# Mutating a minibinder against a DtxR-type domain protein

The target was an HTH DtxR-type domain-containing protein from the Terrabacteria group. Its site was a largely helical surface of aliphatic and aromatic side chains, approached by a two-helix, 63-residue binder.

Target sequence: MTSSELNYLIKLDLLRKDNEIVRMTMLAKEAGVSKPSMLQALEKFEKMNILKKDDKNILFTEEGKKMFDDYKLLVDYIANHFIAHCHTKVEQALDDAINAVCAVSDECRNGLTNFIKQMVRK

Starting binder: SEELKILDDMMFAYVMASIGSAVYIKGLKEAGVDPEIVEKIDSELNEIVDEMKKATEEYHDSI

Folding the sequences together gives this model.
């Protein structure tokens, strides 16, 4: 998953908290990208069973939400530390965290996510 | 509590060191650095990162 793709899913998650219906045009505007670029990303996400469409409404699949929540846990963990220790503005901290999480392999990312979950659970 | 803050800082250091190490090794490979040199550096970084993980786990168990 690329940093841009993860950013799109984060924007979708935020929009869905405040809106019953999230259309492609709303997501493209929120992400600051062209409609063709967002359409291409949405087609990829549908093929990967990450997202689904109910008429015009863009939704997470159950599988996609589970995967996204793991990515978001690590992104939020890193971003919160950038804010607290580096005094980075929230938007920059989120962007840096997204880039860091997307820079490593699935194997590395899964290991780090599991480590955080284990240490927090105690 | 102070112990939980220290633990959290140690966890973050390990997480960022792991990510930074992986990204650095990937960059060396893409730059065409001698594979034998890359493997040596990777091994040394993994030792450091593993020590950070163990220290974090030991501290967690002590509190």
């Amino acid at each position: 998953m690329t940093s841009s793709e993860l950013n799109y899913l984060i924007k979708l998650d935020l929009l869905r908290k405040d809106n019953e219906i999230v259309r492609m045009t709303m997501l493209a505007k929120e992400a600051g990208v062209s409609k063709p670029s967002m359409l291409q990303a949405l087609e990829k996400f549908e093929k990967m069973n990450i997202l689904k469409k109910d008429d015009k409404n863009i939704l997470f699949t159950e599988e996609g939400k589970k995967m996204f929540d793991d990515y978001k846990l690590l992104v939020d963990y890193i971003a919160n530390h950038f804010i607290a220790h580096c005094h980075t503005k929230v938007e920059q901290a989120l962007d840096d965290a997204i880039n860091a999480v997307c820079a490593v392999s699935d194997e590395c990312r899964n290991g780090l996510t599991n480590f955080i979950k284990q240490m927090v659970r105690k | 509590s102070e112990e939980l803050k220290i633990l959290d800082d140690m966890m973050f250091a390990y997480v960022m060191a792991s990510i930074g190490s992986a990204v650095y090794i990937k960059g060396l490979k893409e730059a065409g650095v001698d594979p034998e040199i890359v493997e040596k550096i990777d091994s040394e970084l993994n030792e450091i990162v593993d020590e950070m993980k163990k220290a974090t786990e030991e501290y967690h168990d002590s509190i």

All structures and binding effects were predicted from computer models, not measured. Each round altered the baseline, the best design so far. Below, residues numbered above 63 belong to the target, and all others to the binder.

## Round 1: arginine in place of His60

His60, on the binder's second helix, lay against the target's Met119 and Lys122. Arginine was predicted to enhance engagement and entered the baseline. It kept both contacts and hydrogen-bonded to the Gln118 backbone, probably helped by its long reach, while Glu57 gained contact with Met119.

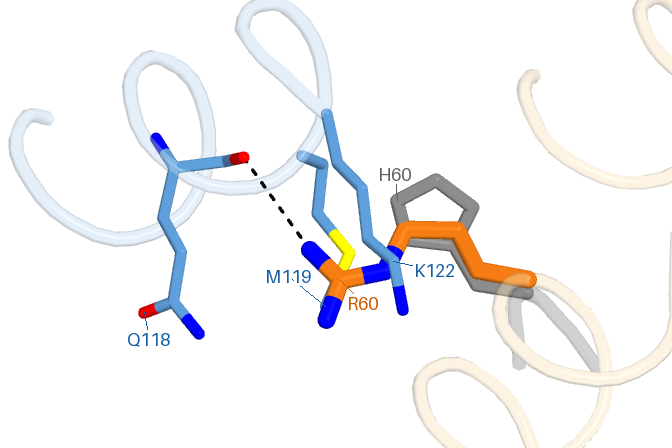
Arginine in place of His60 near Gln118, Met119 and Lys122, with the old side chain gray, the new orange and target residues blue. These views use one predicted model apiece and draw its polar contacts as dashes; the discussion ignores those that don't recur across predictions.

## Round 2: glutamine in place of Ala13, histidine in place of Arg60

Ala13 had no steady target contact, whereas Arg60 bonded to Gln118. The modelled variant engaged less tightly and was dropped. Gln13 found no steady partner, and the Gln118 and Asp9–His85 hydrogen bonds disappeared. Reversing round 1 plausibly explained the decline.

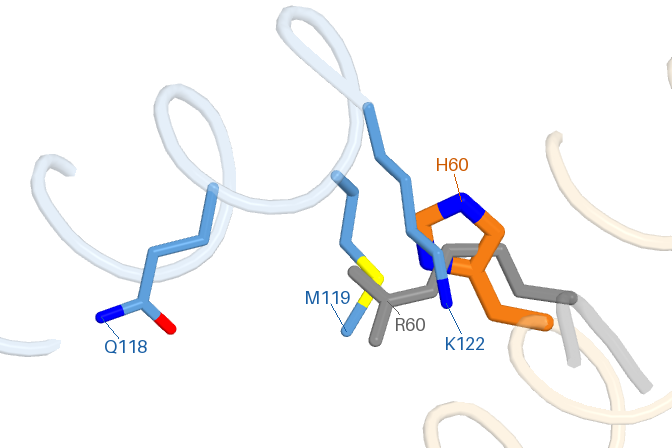
Histidine in place of Arg60, near Gln118, Met119 and Lys122.

## Round 3: alanine in place of Phe12

Phe12, on the first helix, nestled against Tyr77, Ile78, His81 and Phe82, with a backbone hydrogen bond to Tyr77. The computed interface was far less stable, so the baseline stood. Alanine touched only His81, apparently leaving this aromatic patch underfilled.

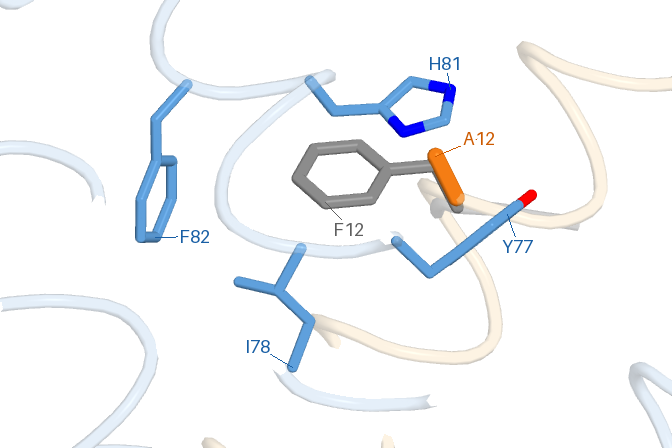
Alanine in place of Phe12, near Tyr77, Ile78, His81 and Phe82.

## Round 4: isoleucine in place of Arg60

Arg60 spanned Gln118, Met119 and Lys122. The isoleucine variant, predicted to be a much weaker binder, was discarded. Short and unable to donate a side-chain hydrogen bond, isoleucine retained only Met119. The Asp9–His85 and Glu57–Met119 contacts also vanished.

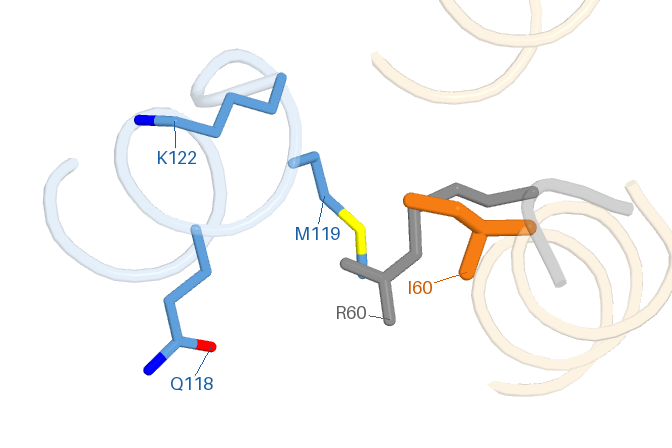
Isoleucine in place of Arg60, near Gln118, Met119 and Lys122.

## Round 5: leucine in place of Val15, isoleucine in place of Lys53

Val15 sat among Ile78, Leu112 and Ile116, and Lys53 rested on Phe115. In silico, affinity declined sharply, and neither mutation was kept. Ile53 still met Phe115, but Leu15 traded Ile78 and Leu112 for Tyr77 and Phe115, while Phe12, Thr56 and Glu57 lost interactions. Leucine may have crowded the site, although neither change was tested alone.

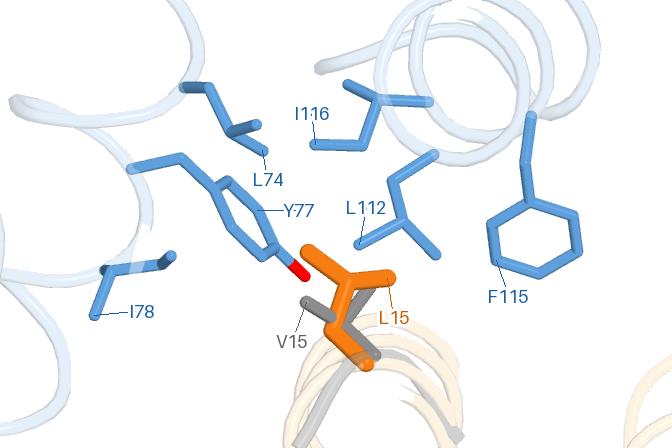
Leucine in place of Val15, near Tyr77, Ile78, Leu112, Phe115 and Ile116.

## Round 6: leucine in place of Lys26

Lys26, on the first helix, hydrogen-bonded to the Ala103 backbone. Engagement was predicted to be severely impaired, and lysine stayed. Leucine cannot supply that bond, but the variant could not be placed reliably on the target, so the cause remained uncertain.

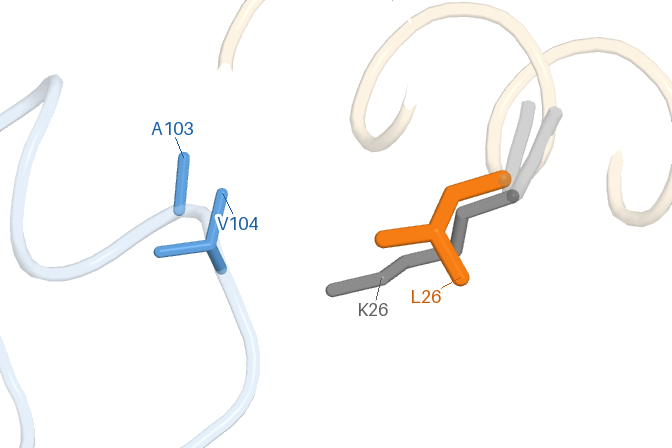
Leucine in place of Lys26, near Ala103 and Val104.

## Round 7: asparagine in place of Asp8, glutamate in place of Val15

Asp8 hydrogen-bonded to Tyr77 and His81, while Val15 occupied its hydrophobic niche. The modelled variant engaged far less tightly and was set aside. Asn8 kept only a backbone bond to Tyr77, and Glu15 lost Ile78. Placing a charge against Leu112 and Ile116 was probably costly, though either mutation could have contributed.

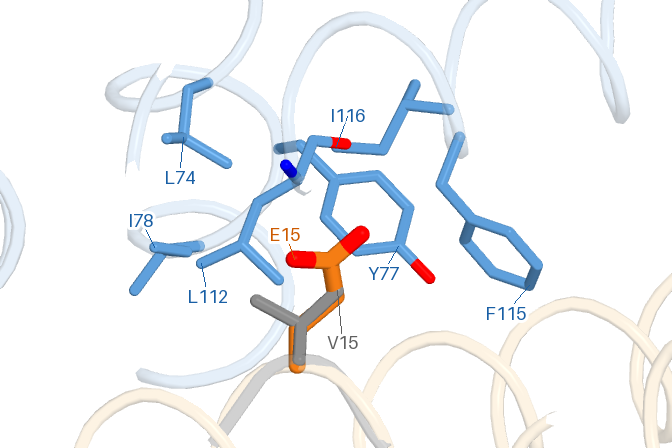
Glutamate in place of Val15, near Ile78, Leu112 and Ile116.

## Round 8: phenylalanine in place of Asp8, threonine in place of Ser18

Asp8 bonded to Tyr77 and His81, and Ser18 touched Leu112. The computed interface was less stable, leaving the baseline unchanged. Thr18 preserved its contact. Phe8 reached Val120 but gave up the side-chain hydrogen bonds, possibly a poor exchange, although the pairing obscured its share.

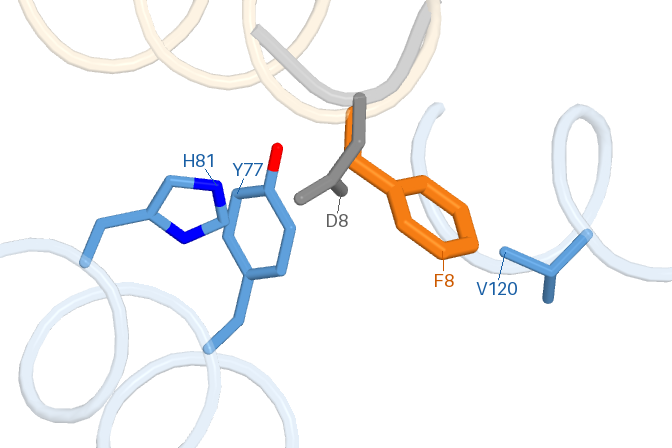
Phenylalanine in place of Asp8, near Tyr77, His81 and Val120.

## Round 9: isoleucine in place of Met11, alanine in place of Phe12

Met11 contacted Phe115, Ile116 and Met119, beside Phe12 in the aromatic patch. This variant was predicted to be a stronger binder and became the baseline. Ile11 met Tyr77, Ile116 and Met119, and Ala12 met Tyr77 and His81. New packing joined Asp9 to His85, Met16 to His81 and Glu57 to Phe115, although Asp8 lost its His81 bond and backbone bond to Tyr77.

Alanine alone had fared badly in round 3, so isoleucine evidently changed its context, perhaps letting the helix settle differently. Isoleucine was never tested alone.

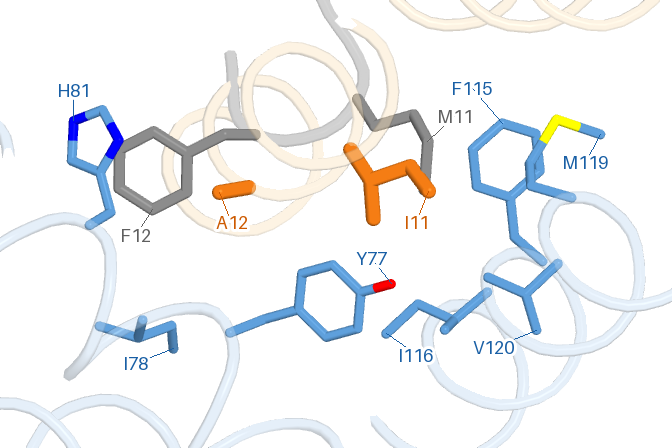
Isoleucine in place of Met11 and alanine in place of Phe12, near Tyr77, His81, Ile116 and Met119.

## Round 10: glutamine in place of Ala13

Ala13 still lacked a steady partner. In silico, affinity improved, and glutamine was carried forward. It now lay against His81, unlike in round 2, perhaps because removing the neighbouring Phe12 ring had opened access.

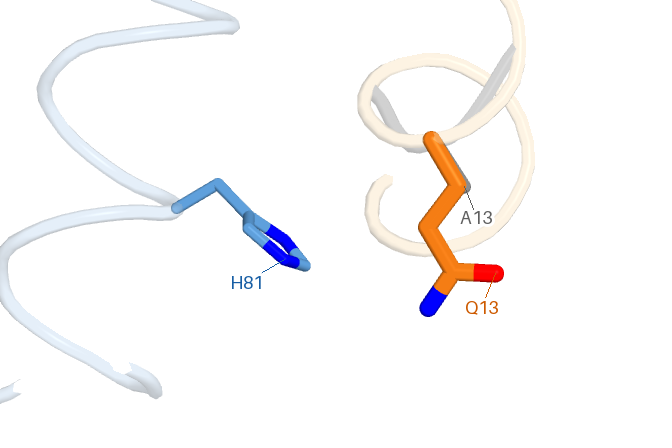
Glutamine in place of Ala13, near His81.

## Round 11: aspartate in place of Glu57

Glu57, on the second helix, leaned on Phe115 and Met119. Aspartate was predicted to impair engagement and was rejected. It touched only Met119, and Arg60 now lay near the like-charged Lys122. The shorter side chain may have supported the local arrangement less well.

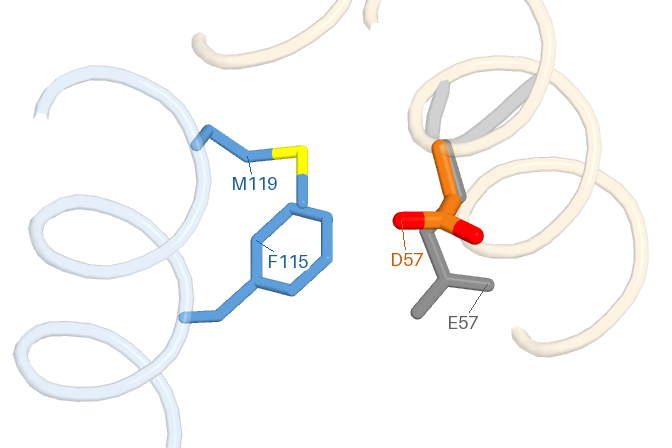
Aspartate in place of Glu57, near Phe115 and Met119.

## Round 12: tyrosine in place of Leu7

Leu7, early in the first helix, only grazed Met119. The modelled variant engaged far less tightly, so leucine remained. Tyrosine packed against Met119 and bonded to its backbone, but the Ile11–Met119 and Val15–Leu112 contacts were lost. A gain at the edge had apparently disturbed the centre.

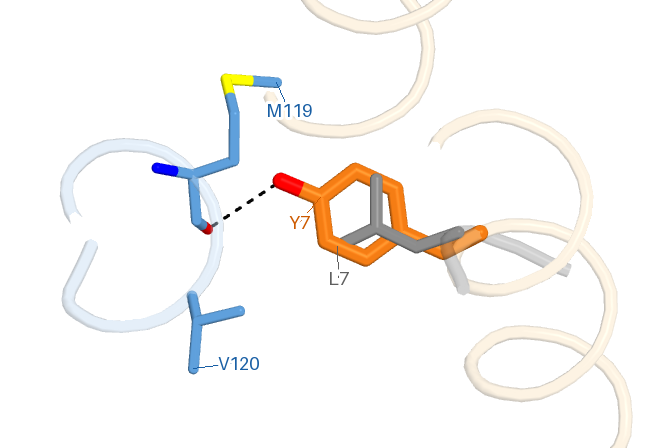
Tyrosine in place of Leu7, near Met119 and Val120.

## Round 13: lysine in place of Met16

Met16 covered Ile78, His81 and Phe82. The computed interface was less stable, and methionine was retained. Lysine hydrogen-bonded to His81 but lost Ile78, while the Asp9–His85 and Val15–Leu112 packing lapsed. A charged tip probably suited this largely nonpolar patch poorly.

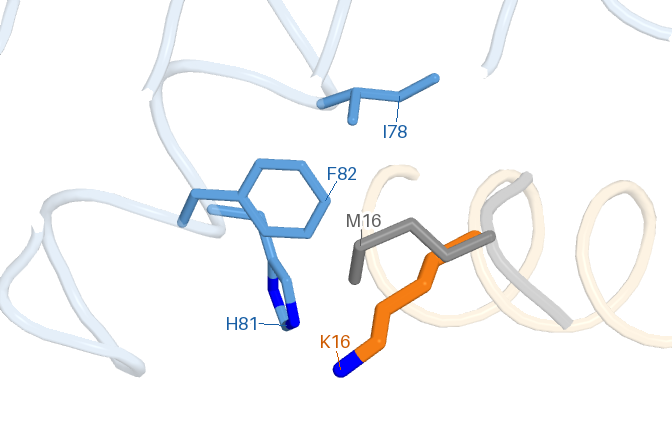
Lysine in place of Met16, near Ile78, His81 and Phe82.

## Round 14: tryptophan in place of both Ser18 and Arg60

Ser18 touched Leu112, and Arg60 engaged Gln118 and Met119. The variant, predicted to be a much weaker binder, was abandoned. Trp18 added Cys108, and Trp60 bonded to the backbone of Met119 instead of Gln118. Val15 lost Ile116, and Thr56 and Glu57 lost Met119, suggesting that one or both bulky rings displaced neighbouring residues.

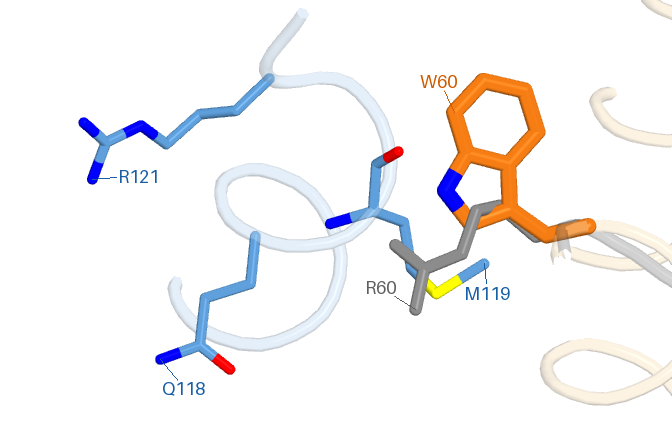
Tryptophan in place of Arg60, near Gln118, Met119 and Arg121.

## Round 15: arginine in place of Glu57

Glu57 rested against Phe115 and Met119. In silico, affinity was about on par with the baseline, which was kept. Arginine, like aspartate, contacted only Met119, so the contacts did not explain their different outcomes. Length may have mattered more than charge.

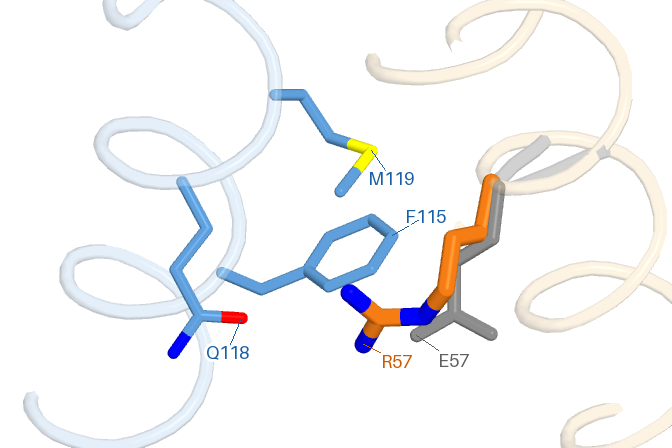
Arginine in place of Glu57, near Phe115, Gln118 and Met119.

## Round 16: phenylalanine in place of Arg60

Arg60 bonded to Gln118 and lay along Met119. Phenylalanine was predicted to impair engagement and was not adopted. It touched Met119 and Lys122 but could not form the hydrogen bond, and Thr56 and Glu57 lost Met119. Packing alone seemed insufficient here.

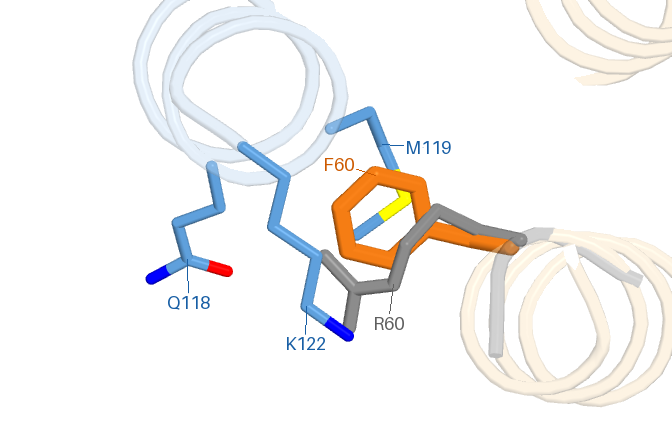
Phenylalanine in place of Arg60, near Gln118, Met119 and Lys122.

## The resulting design

The best design came from round 10 and combined Ile11, Ala12, Gln13 and Arg60. It had a confidently modelled interface and was predicted to bind far better than the starting binder.

Final binder: SEELKILDDMIAQYVMASIGSAVYIKGLKEAGVDPEIVEKIDSELNEIVDEMKKATEEYRDSI

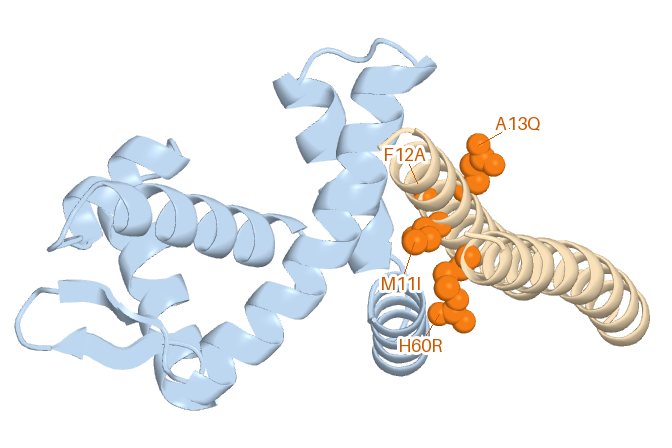
The whole final complex, with the target pale blue, the binder pale orange and side chains differing from the start as orange spheres.

## What the target wants from a binder

The predictions favored a hydrophobic centre of modest side chains on the first helix, with binder residues Ile11, Val15, Met16 and Ile19 covering the target's Tyr77, Ile78, Phe82, Val104, Leu112 and Ile116. Alanine at position 12 was favored only alongside Ile11, and Gln13 then helped, reaching His81. Tyr14, Lys53, Thr56 and Glu57 covered Phe115, and position 57 tolerated a long side chain of either charge.

Around this centre, the models favored hydrogen bonds from Asp8 to Tyr77, Asp9 to His85, Lys26 to the Ala103 backbone and Arg60 to the Gln118 backbone. They disfavored variants that exchanged such polar side chains for nonpolar ones, placed charge at positions 15 or 16, or added bulk at the expense of existing packing.